# Reshaping a minibinder against the molybdopterin synthase sulfur carrier

The target was the bacterial molybdopterin synthase sulfur carrier subunit, a small protein that delivers sulfur during molybdenum cofactor synthesis.

Target sequence: MSRIAARGMITVDVRFFAVLRERAGGERRRVELPGGSTVAALRAHLRERLPELPEGYAVAVGRAYAASEHVLEDGDEVALIPPVSGG

The site spanned several strands and their neighbouring loops. There the target offered a nonpolar surface of Phe17, Ala60, Ala79 and Ile81, along with the charged side chains of Arg15, Arg21, Arg63 and Glu77.

The binder began as this 92-residue miniprotein: EVRYKKEIIGGNELYVAESPEAEELRDLLRRAAPNANLLMEQQKGGRIVLYLALEREEMEEFIRKAGERFEIVRKEISEIKNGPTAMLELRR

Predicted starting complex, target first:
């Protein structure tokens, strides 16, 4: 469980657009994750809690695209952007 | 059929559509919203979808200018501390 003395929970503010907003049931969700969690961890959390979300959405943290290895910090504002599919 | 090219916009590498409509919108974005980051661009059918991180004043100016030449068929704005993140769906 704990690996580092300062490790605790972080909260990120997740914003959903387009079909993601519909599938999430709202445009915003506060998500708690362990400290040190990456964007990949956020994806796993959302897949478990919101199974209707399509896979493959892009993630922006703050004002920039974020890779799956990006480490999230408490208070991060995260935008989820739908994939190019859906026709 | 829409072709894509890789560009660096706001320090990010992303794929953007090689259509006259998309190029017009990107040019307008650079002029109306010079501090904006284009997070993603998608084009399917006759629709172009832009995901933007920008200051509120720049968002309003871009929407106004784009609306002169495009129909904004959908917009979703989520405001965060450092300005809105917007999704704009447009067609000519």
């Amino acid at each position: 469980m704990s690996r580092i003395a300062a490790r605790g929970m972080i909260t990120v503010d997740v914003r959903f657009f387009a079909v993601l907003r519909e599938r999430a049931g709202g445009e915003r969700r506060r998500v708690e994750l362990p400290g040190g969690s990456t964007v990949a961890a956020l994806r796993a959390h959302l897949r478990e809690r919101l199974p209707e979300l399509p896979e493959g959405y892009a993630v922006a943290v703050g004002r920039a695209y974020a890779a799956s290895e990006h480490v999230l910090e408490d208070g991060d504002e995260v935008a989820l952007i739908p994939p190019v599919s859906g026709g | 059929e829409v072709r894509y090219k890789k560009e660096i916009i706001g320090g990010n590498e992303l794929y953007v559509a090689e259509s006259p409509e998309a190029e017009e919108l990107r040019d307008l974005l650079r002029r109306a919203a010079p501090n904006a980051n284009l997070l993603m661009e998608q084009q399917k059918g006759g629709r172009i979808v832009l995901y933007l991180a920008l200051e509120r004043e720049e968002m309003e100016e871009f929407i106004r200018k784009a609306g002169e030449r495009f129909e904004i068929v959908r917009k979703e704005i989520s405001e965060i501390k450092n300005g809105p993140t917007a999704m704009l769906e447009l067609r000519r």

Every structure and outcome here was computed, and binding was never measured. At each step a script made changes to the template, meaning the best design so far.

## Asn37 to Gln and Glu76 to Phe

Binder Asn37 hydrogen-bonded to the backbone of target Arg63. Binder Glu76 lay against target Phe17, bonded to the Ala18 backbone and formed a salt bridge with Arg21. With both replaced, predicted affinity was about the same, and the template stayed. The variant could not be placed reliably, so it was unclear why giving up a salt bridge carried no apparent cost.

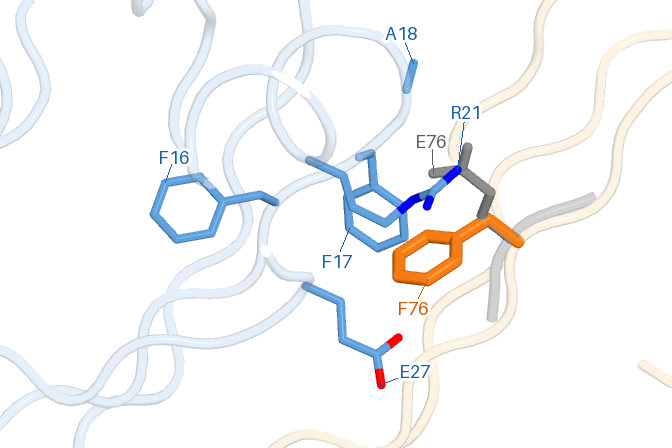
Glu76 (gray) to Phe (orange), overlaid on the earlier pose, with target Phe17, Ala18 and Arg21 in blue. Only one of the repeated predictions is pictured each time, with dashes for its possible hydrogen bonds; a bond that most other predictions lack is treated as absent in the text.

## Asn37 to Glu and Glu79 to Lys

Binder Asn37 bonded to the target's Arg63 backbone, while Glu79 used its own backbone to bond to target Arg15. The modelled interaction got weaker. No dependable pose emerged to show which of the two charge changes was responsible.

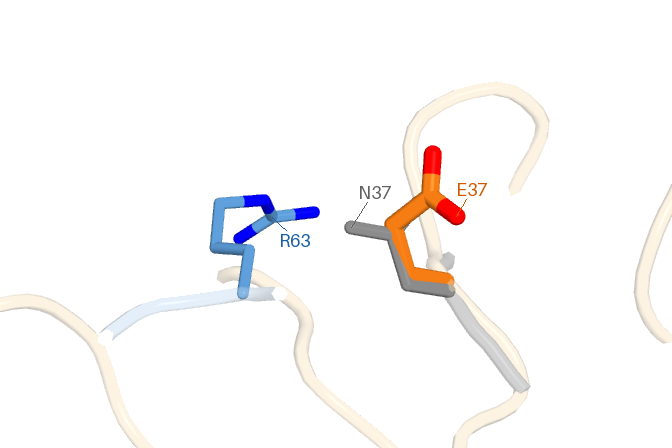
Asn37 to Glu beside target Arg63.

## Tyr51 to Phe and Ala86 to Gly

Binder Tyr51 rested on target Phe17, Ile81 and Pro82, whereas Ala86 had no lasting contact. Predicted affinity held roughly level, and neither change was kept. The ring may have mattered more than its hydroxyl, though the pose was too uncertain to confirm that.

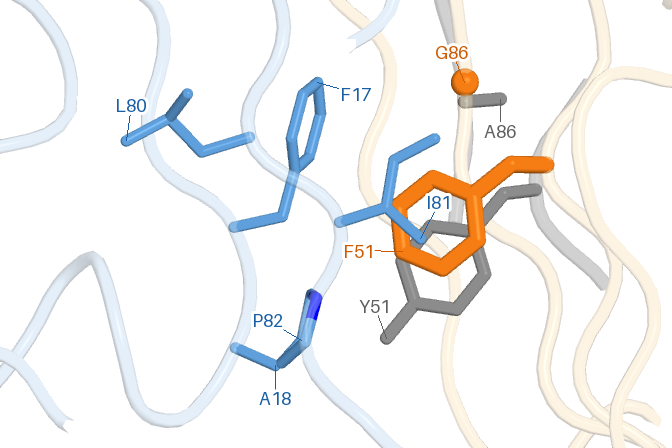
Tyr51 to Phe and Ala86 to Gly, with target Phe17, Ile81 and Pro82.

## Gln42 to Met and Thr85 to Asn

Binder Gln42 hydrogen-bonded to the backbone of target Pro82 and touched Val84, and binder Thr85 sat against target Phe17. Predicted affinity decreased, and the geometry was unresolved. Methionine lacks glutamine's hydrogen-bond donor and asparagine lacks threonine's methyl group, so either loss could have contributed.

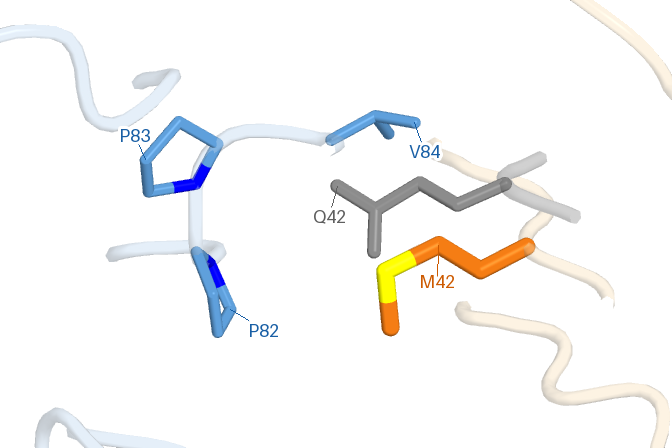
Gln42 to Met near target Pro82, Pro83 and Val84.

## Leu54 to Arg and Glu76 to Pro

Binder Leu54 only grazed target Arg63, while Glu76 engaged target Phe17, Ala18 and Arg21. The result was a weaker modelled interaction with no trustworthy pose. Proline may have disturbed its strand, or the new arginine may have repelled target Arg63.

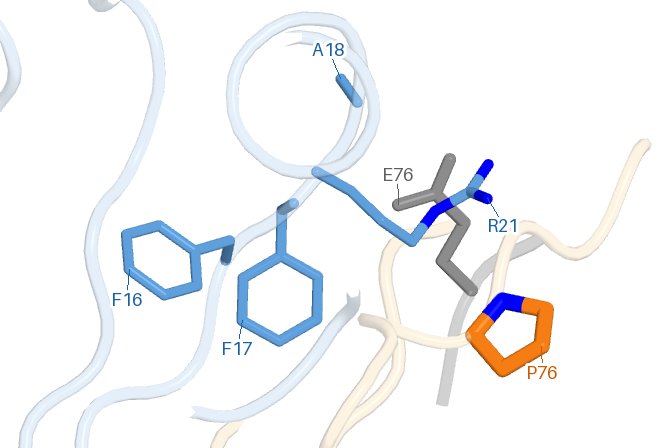
Glu76 to Pro, overlaid on the earlier pose, with target Phe17, Ala18 and Arg21.

## Lys44 to Val and Ala86 to Glu

Binder Lys44 brushed the target's tail from Val84 to Gly87, and binder Ala86 had no regular partner. Predicted affinity went down. Such faint starting contacts, and a variant that could not be positioned with confidence, left the loss unexplained.

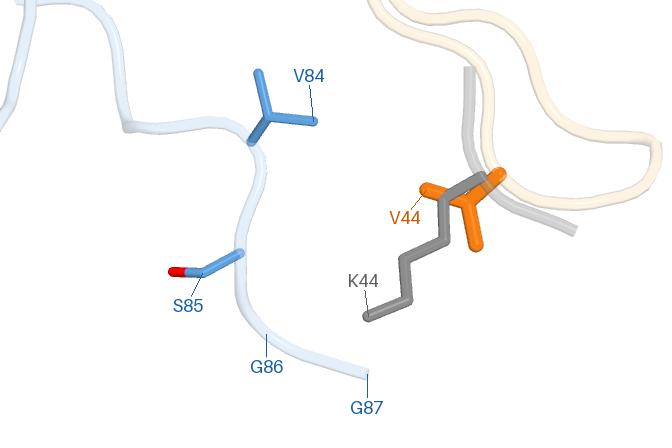
Lys44 to Val, overlaid on the earlier pose, beside target Val84 through Gly87.

## Asn37 to Asp and Ile80 to Phe

Binder Asn37 bonded to the backbone of target Arg63, and Ile80, in a binder loop, lay against target Arg15 and Glu77. The modelled interaction became much stronger, and this variant became the template.

Asp37 formed a salt bridge with target Arg63. Phe80 kept isoleucine's partners and reached target Val78 and Ala79 too, while binder Glu76 gained packing against target Arg21. Charge pairing and broader coverage probably both helped, though they were not separated. An acid at position 37 was no guarantee, since glutamate there had accompanied a loss.

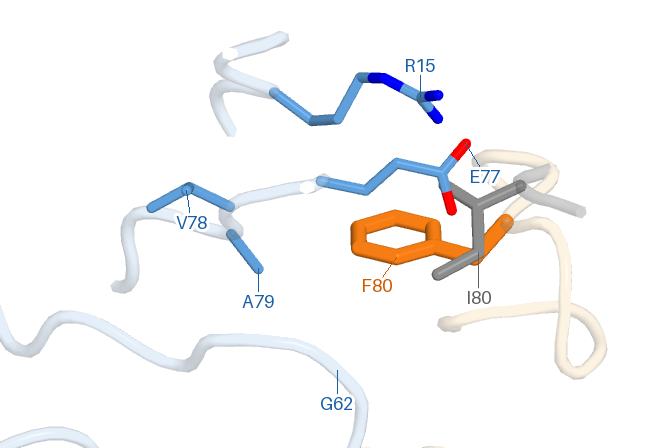
Ile80 to Phe among target Arg15, Glu77, Val78 and Ala79.

## Gly46 to Asp and Phe80 to Ile

Gly46 sat in a binder loop without a steady partner, while Phe80 covered target Arg15, Glu77, Val78 and Ala79. Predicted affinity decreased sharply. Ile80 reached only Arg15 and Glu77, binder Lys81 lost its packing on target Glu77, and Asp46 found no contact. This suggested that the ring mattered, although replacing a loop glycine could also have been costly.

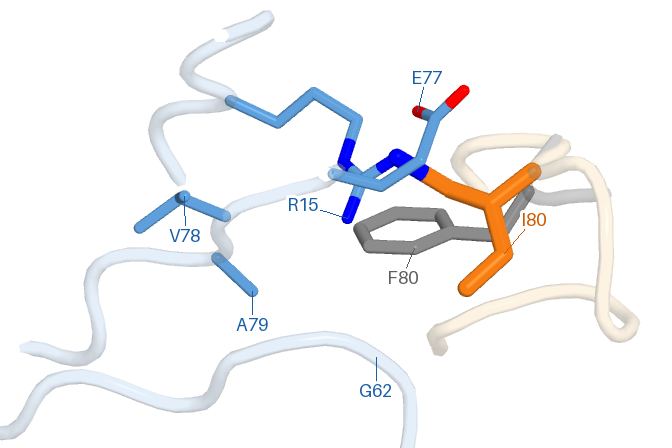
Phe80 to Ile with target Arg15, Glu77, Val78 and Ala79.

## Ser78 to Tyr and Asn82 to Gln

Ser78, on a binder strand, hydrogen-bonded to target Arg15 and touched Phe17, and the binder's loop residue Asn82 just reached target Arg63. Predicted affinity increased, and both changes entered the template.

Tyr78 spread across target Arg15, Phe16, Phe17 and Glu27 and bonded to the Phe16 backbone, while the longer Gln82 settled against target Arg63. The added surface apparently outweighed two losses: the backbone bond from binder Glu79 to target Arg15, and the contact of Phe80 with target Val78.

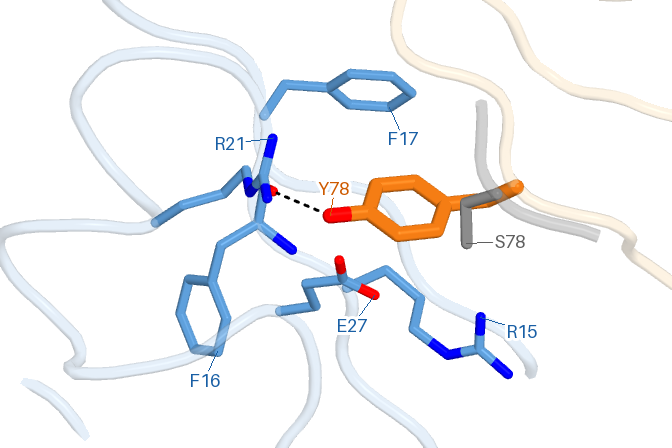
Ser78 to Tyr beside target Arg15, Phe16, Phe17 and Glu27.

## Met40 to Val and Thr85 to Trp

Binder Met40 leaned on target Ile81, and Thr85 on target Phe17. The modelled interaction weakened. Trp85 reached target Phe17, Ala60, Arg63, Ala79 and Ile81 and bonded to the Gly62 backbone, but the binder shifted, and both Val40 and Leu39 came away from target Ile81. New contacts elsewhere seemingly did not repay that displacement.

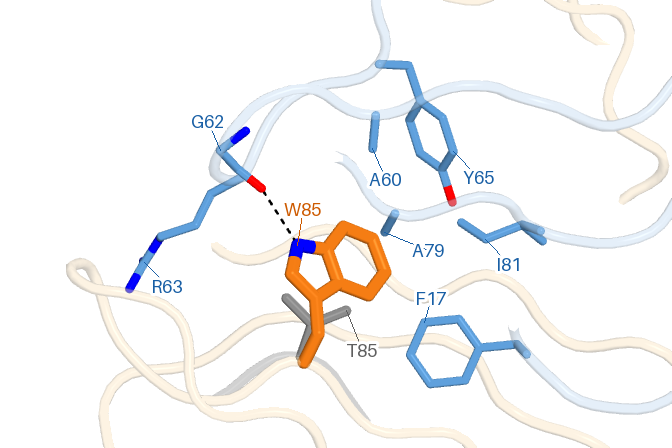
Thr85 to Trp among target Phe17, Ala60, Gly62, Ala79 and Ile81.

## Thr85 to Trp and Ala86 to Val

Binder Thr85 rested on target Phe17, which its strand neighbour Ala86 only skimmed. There was a large decrease in predicted affinity. Trp85 nevertheless contacted target Phe17, Ala60 and Ala79 and bonded to Gly62, while Val86 still hardly met the target. Binder Arg74 came close to target Arg21, a possible repulsion, but the contacts did not explain so large a loss.

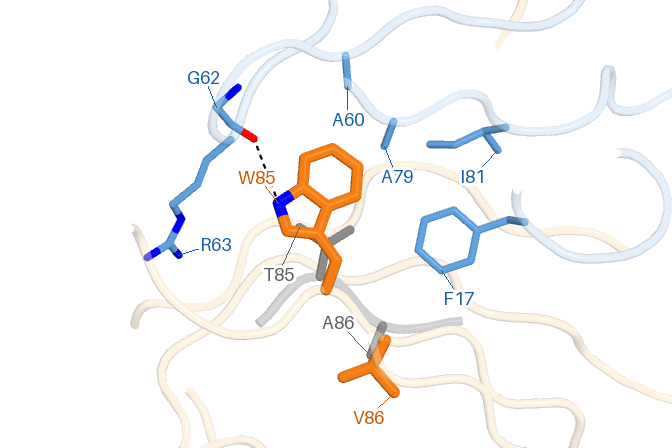
Thr85 to Trp and Ala86 to Val, with target Phe17, Ala60, Gly62 and Ala79.

## Met40 to Val, Thr85 to Trp and Ala86 to Val

In the template, Met40 touched target Ile81, while Thr85 and, faintly, Ala86 touched target Phe17. The modelled interaction got much weaker. Val40 kept Ile81 and made a backbone bond to target Tyr65, Trp85 covered target Phe17, Ala60 and Ala79, and Val86 had no partner. However, binder Glu76 lost its packing on target Phe17 and Arg21, as did Tyr78 on target Arg15, so that strand may have been loosened.

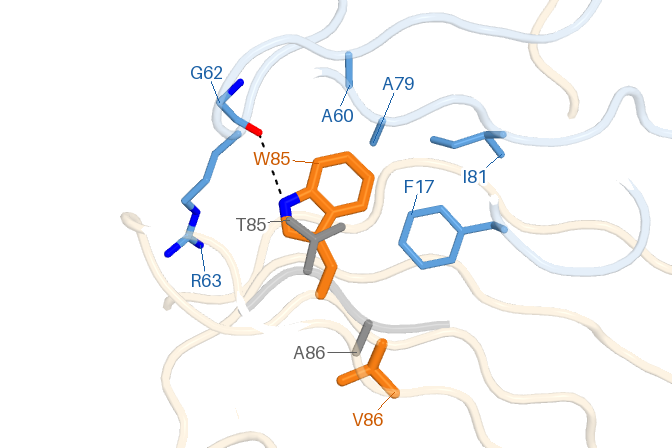
Thr85 to Trp and Ala86 to Val near target Phe17, Ala60, Ala79 and Ile81.

## Leu39 to Glu and Gln42 to Gly

Binder Leu39 packed against target Ile81 and made a backbone bond to Tyr65, while Gln42 now only brushed target Pro83, Val84 and Ser85. Predicted affinity fell steeply. The pose moved, leaving Glu39 in faint contact with target Tyr65 and Gly42 with target Val84. A carboxylate probably suited the nonpolar surface poorly, and glycine may have destabilized the strand.

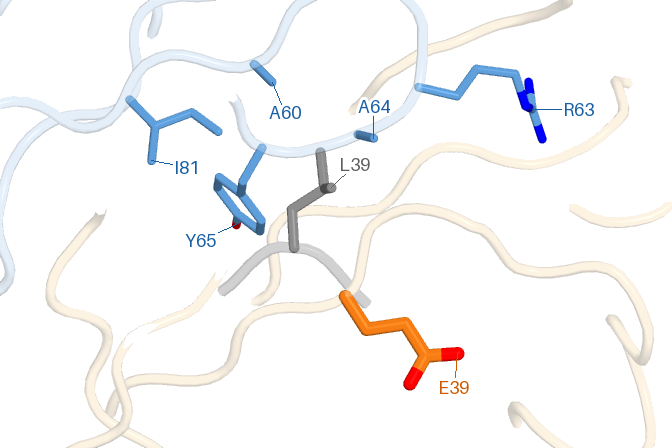
Leu39 to Glu beside target Ala60, Tyr65 and Ile81.

## Ala36 to Lys, Glu76 to Asp and Ala86 to Arg

Binder Ala36 and Ala86 made glancing contacts with target Arg63 and Phe17 respectively, and Glu76 held target Phe17, Ala18 and Arg21. A far weaker modelled interaction followed, with no reliable placement. Added positive charge may have been unwelcome at this arginine-rich site, and aspartate may have been too short for glutamate's bonds.

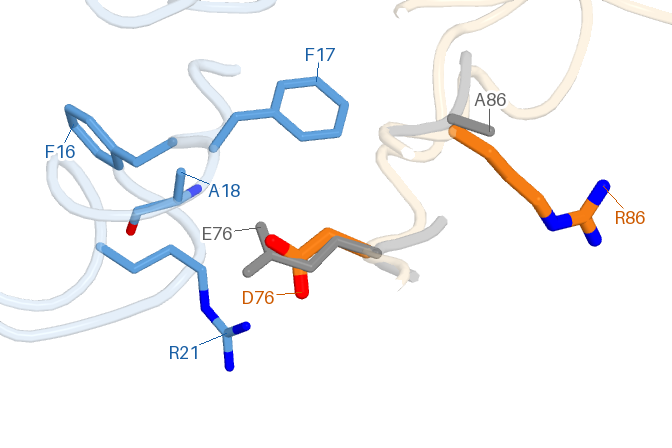
Glu76 to Asp and Ala86 to Arg, overlaid on the earlier pose, with target Phe17, Ala18 and Arg21.

## Arg47 to Ile, Pro84 to Val and Thr85 to Trp

Binder Arg47 and Pro84 had no persistent target contact, and Thr85 lay against target Phe17. The modelled interaction got stronger, and all three changes were carried forward.

Trp85 contacted target Arg15, Phe17, Gly62, Glu77, Val78 and Ala79, again bonding to the Gly62 backbone. Binder Leu39 gained target Ala60 but lost its bond to Tyr65, Gln42 regained its bond to target Pro82, and Phe80 left target Arg15. Binder Arg74 approached target Arg21 here too, so that pairing was tolerable.

The binder's Ile47 and Val84 made no steady contacts. Both residue types favor strands and may have helped seat the tryptophan, which had featured in three losing variants without them, but no variant isolated that effect.

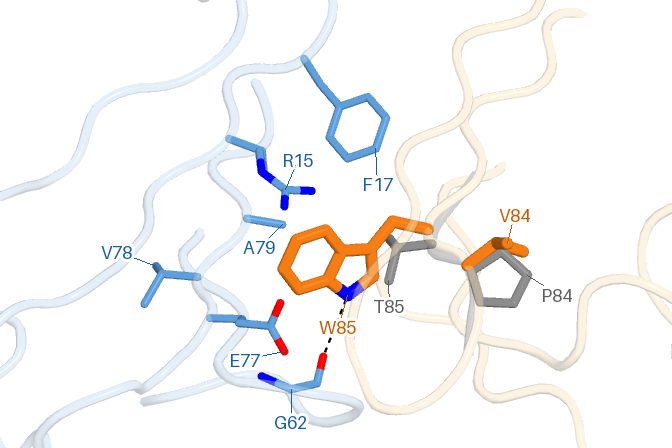
Thr85 to Trp and Pro84 to Val, with target Arg15, Phe17, Gly62, Glu77 and Ala79.

## Tyr15 to Arg and Met40 to Val

Binder Tyr15 had no settled contact, and Met40 rested on target Ile81. Predicted affinity decreased greatly. The new arginine reached target Val84, but Val40 lost the target, Leu39 left target Ala60, and the salt bridge from Asp37 to target Arg63 broke. The binder seemed to have traded established contacts for less useful ones near its own N-terminus.

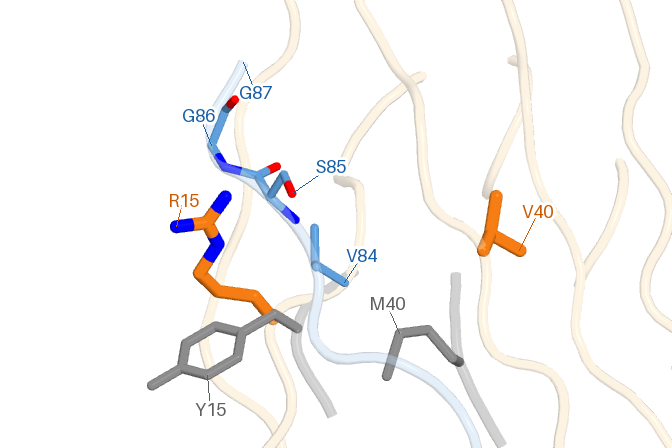
Met40 to Val and Tyr15 to Arg, with the old binder overlaid on the new pose, near target Val84 through Gly87.

## Met40 to Val and Gly46 to Glu

Binder Met40 touched target Ile81, and Gly46 had no consistent partner. Predicted affinity was essentially unchanged, and the template was retained. Val40 still reached Ile81, and Glu46 remained unengaged. Valine was thus tolerable here, suggesting that the earlier losses depended on the changes accompanying it.

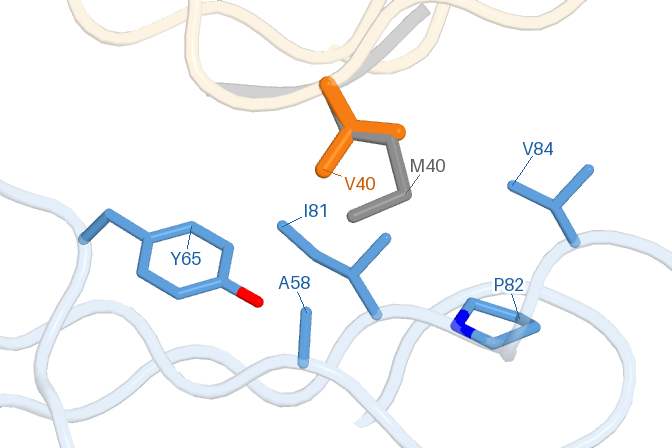
Met40 to Val near target Tyr65, Ile81 and Pro82.

## What the target wants from a binder

The best design carried Asn37 to Asp, Arg47 to Ile, Ser78 to Tyr, Ile80 to Phe, Asn82 to Gln, Pro84 to Val and Thr85 to Trp. Its modelled interaction was much stronger than that of the starting design, and its interface was predicted with confidence.

Final sequence: EVRYKKEIIGGNELYVAESPEAEELRDLLRRAAPNADLLMEQQKGGIIVLYLALEREEMEEFIRKAGERFEIVRKEIYEFKQGVWAMLELRR

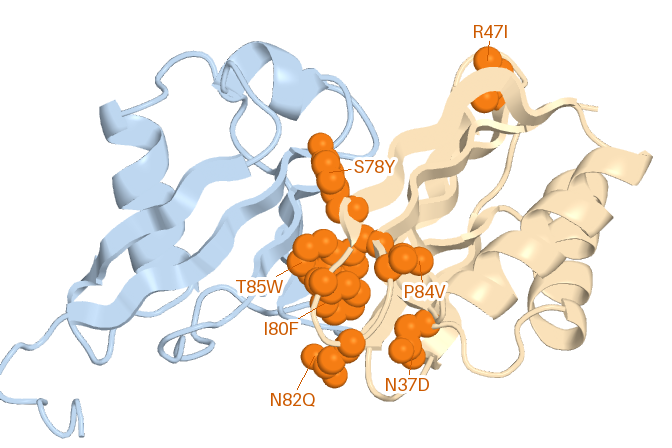
The final complex, with the target pale blue, the binder pale orange and the side chains that differ from the start as orange spheres.

The predictions favored broad aromatic coverage of the target's strands. Binder Tyr51, Tyr78 and Trp85, joined by Met87, gathered around target Phe17, while Phe80 lay against target Gly62, Arg63 and Glu77. Tyr78 and Trp85 also hydrogen-bonded to the target's backbone, though tryptophan was favored only alongside binder Ile47 and Val84. Target Ile81 was best served by nonpolar side chains at binder positions 39 and 40.

Around that core, the models favored acids facing the target's arginines, with Asp37 paired to Arg63 and Glu76 to Arg21, although the latter was not shown to be essential. Binder Gln42 and Gln82 added contacts with target Pro82 and Arg63 respectively.

The predictions argued against combinations that put a charge at binder position 39, removed the ring at 80, placed proline or aspartate at 76, or enlarged Ala86. Since changes always came in groups, each of these cautions remained an inference.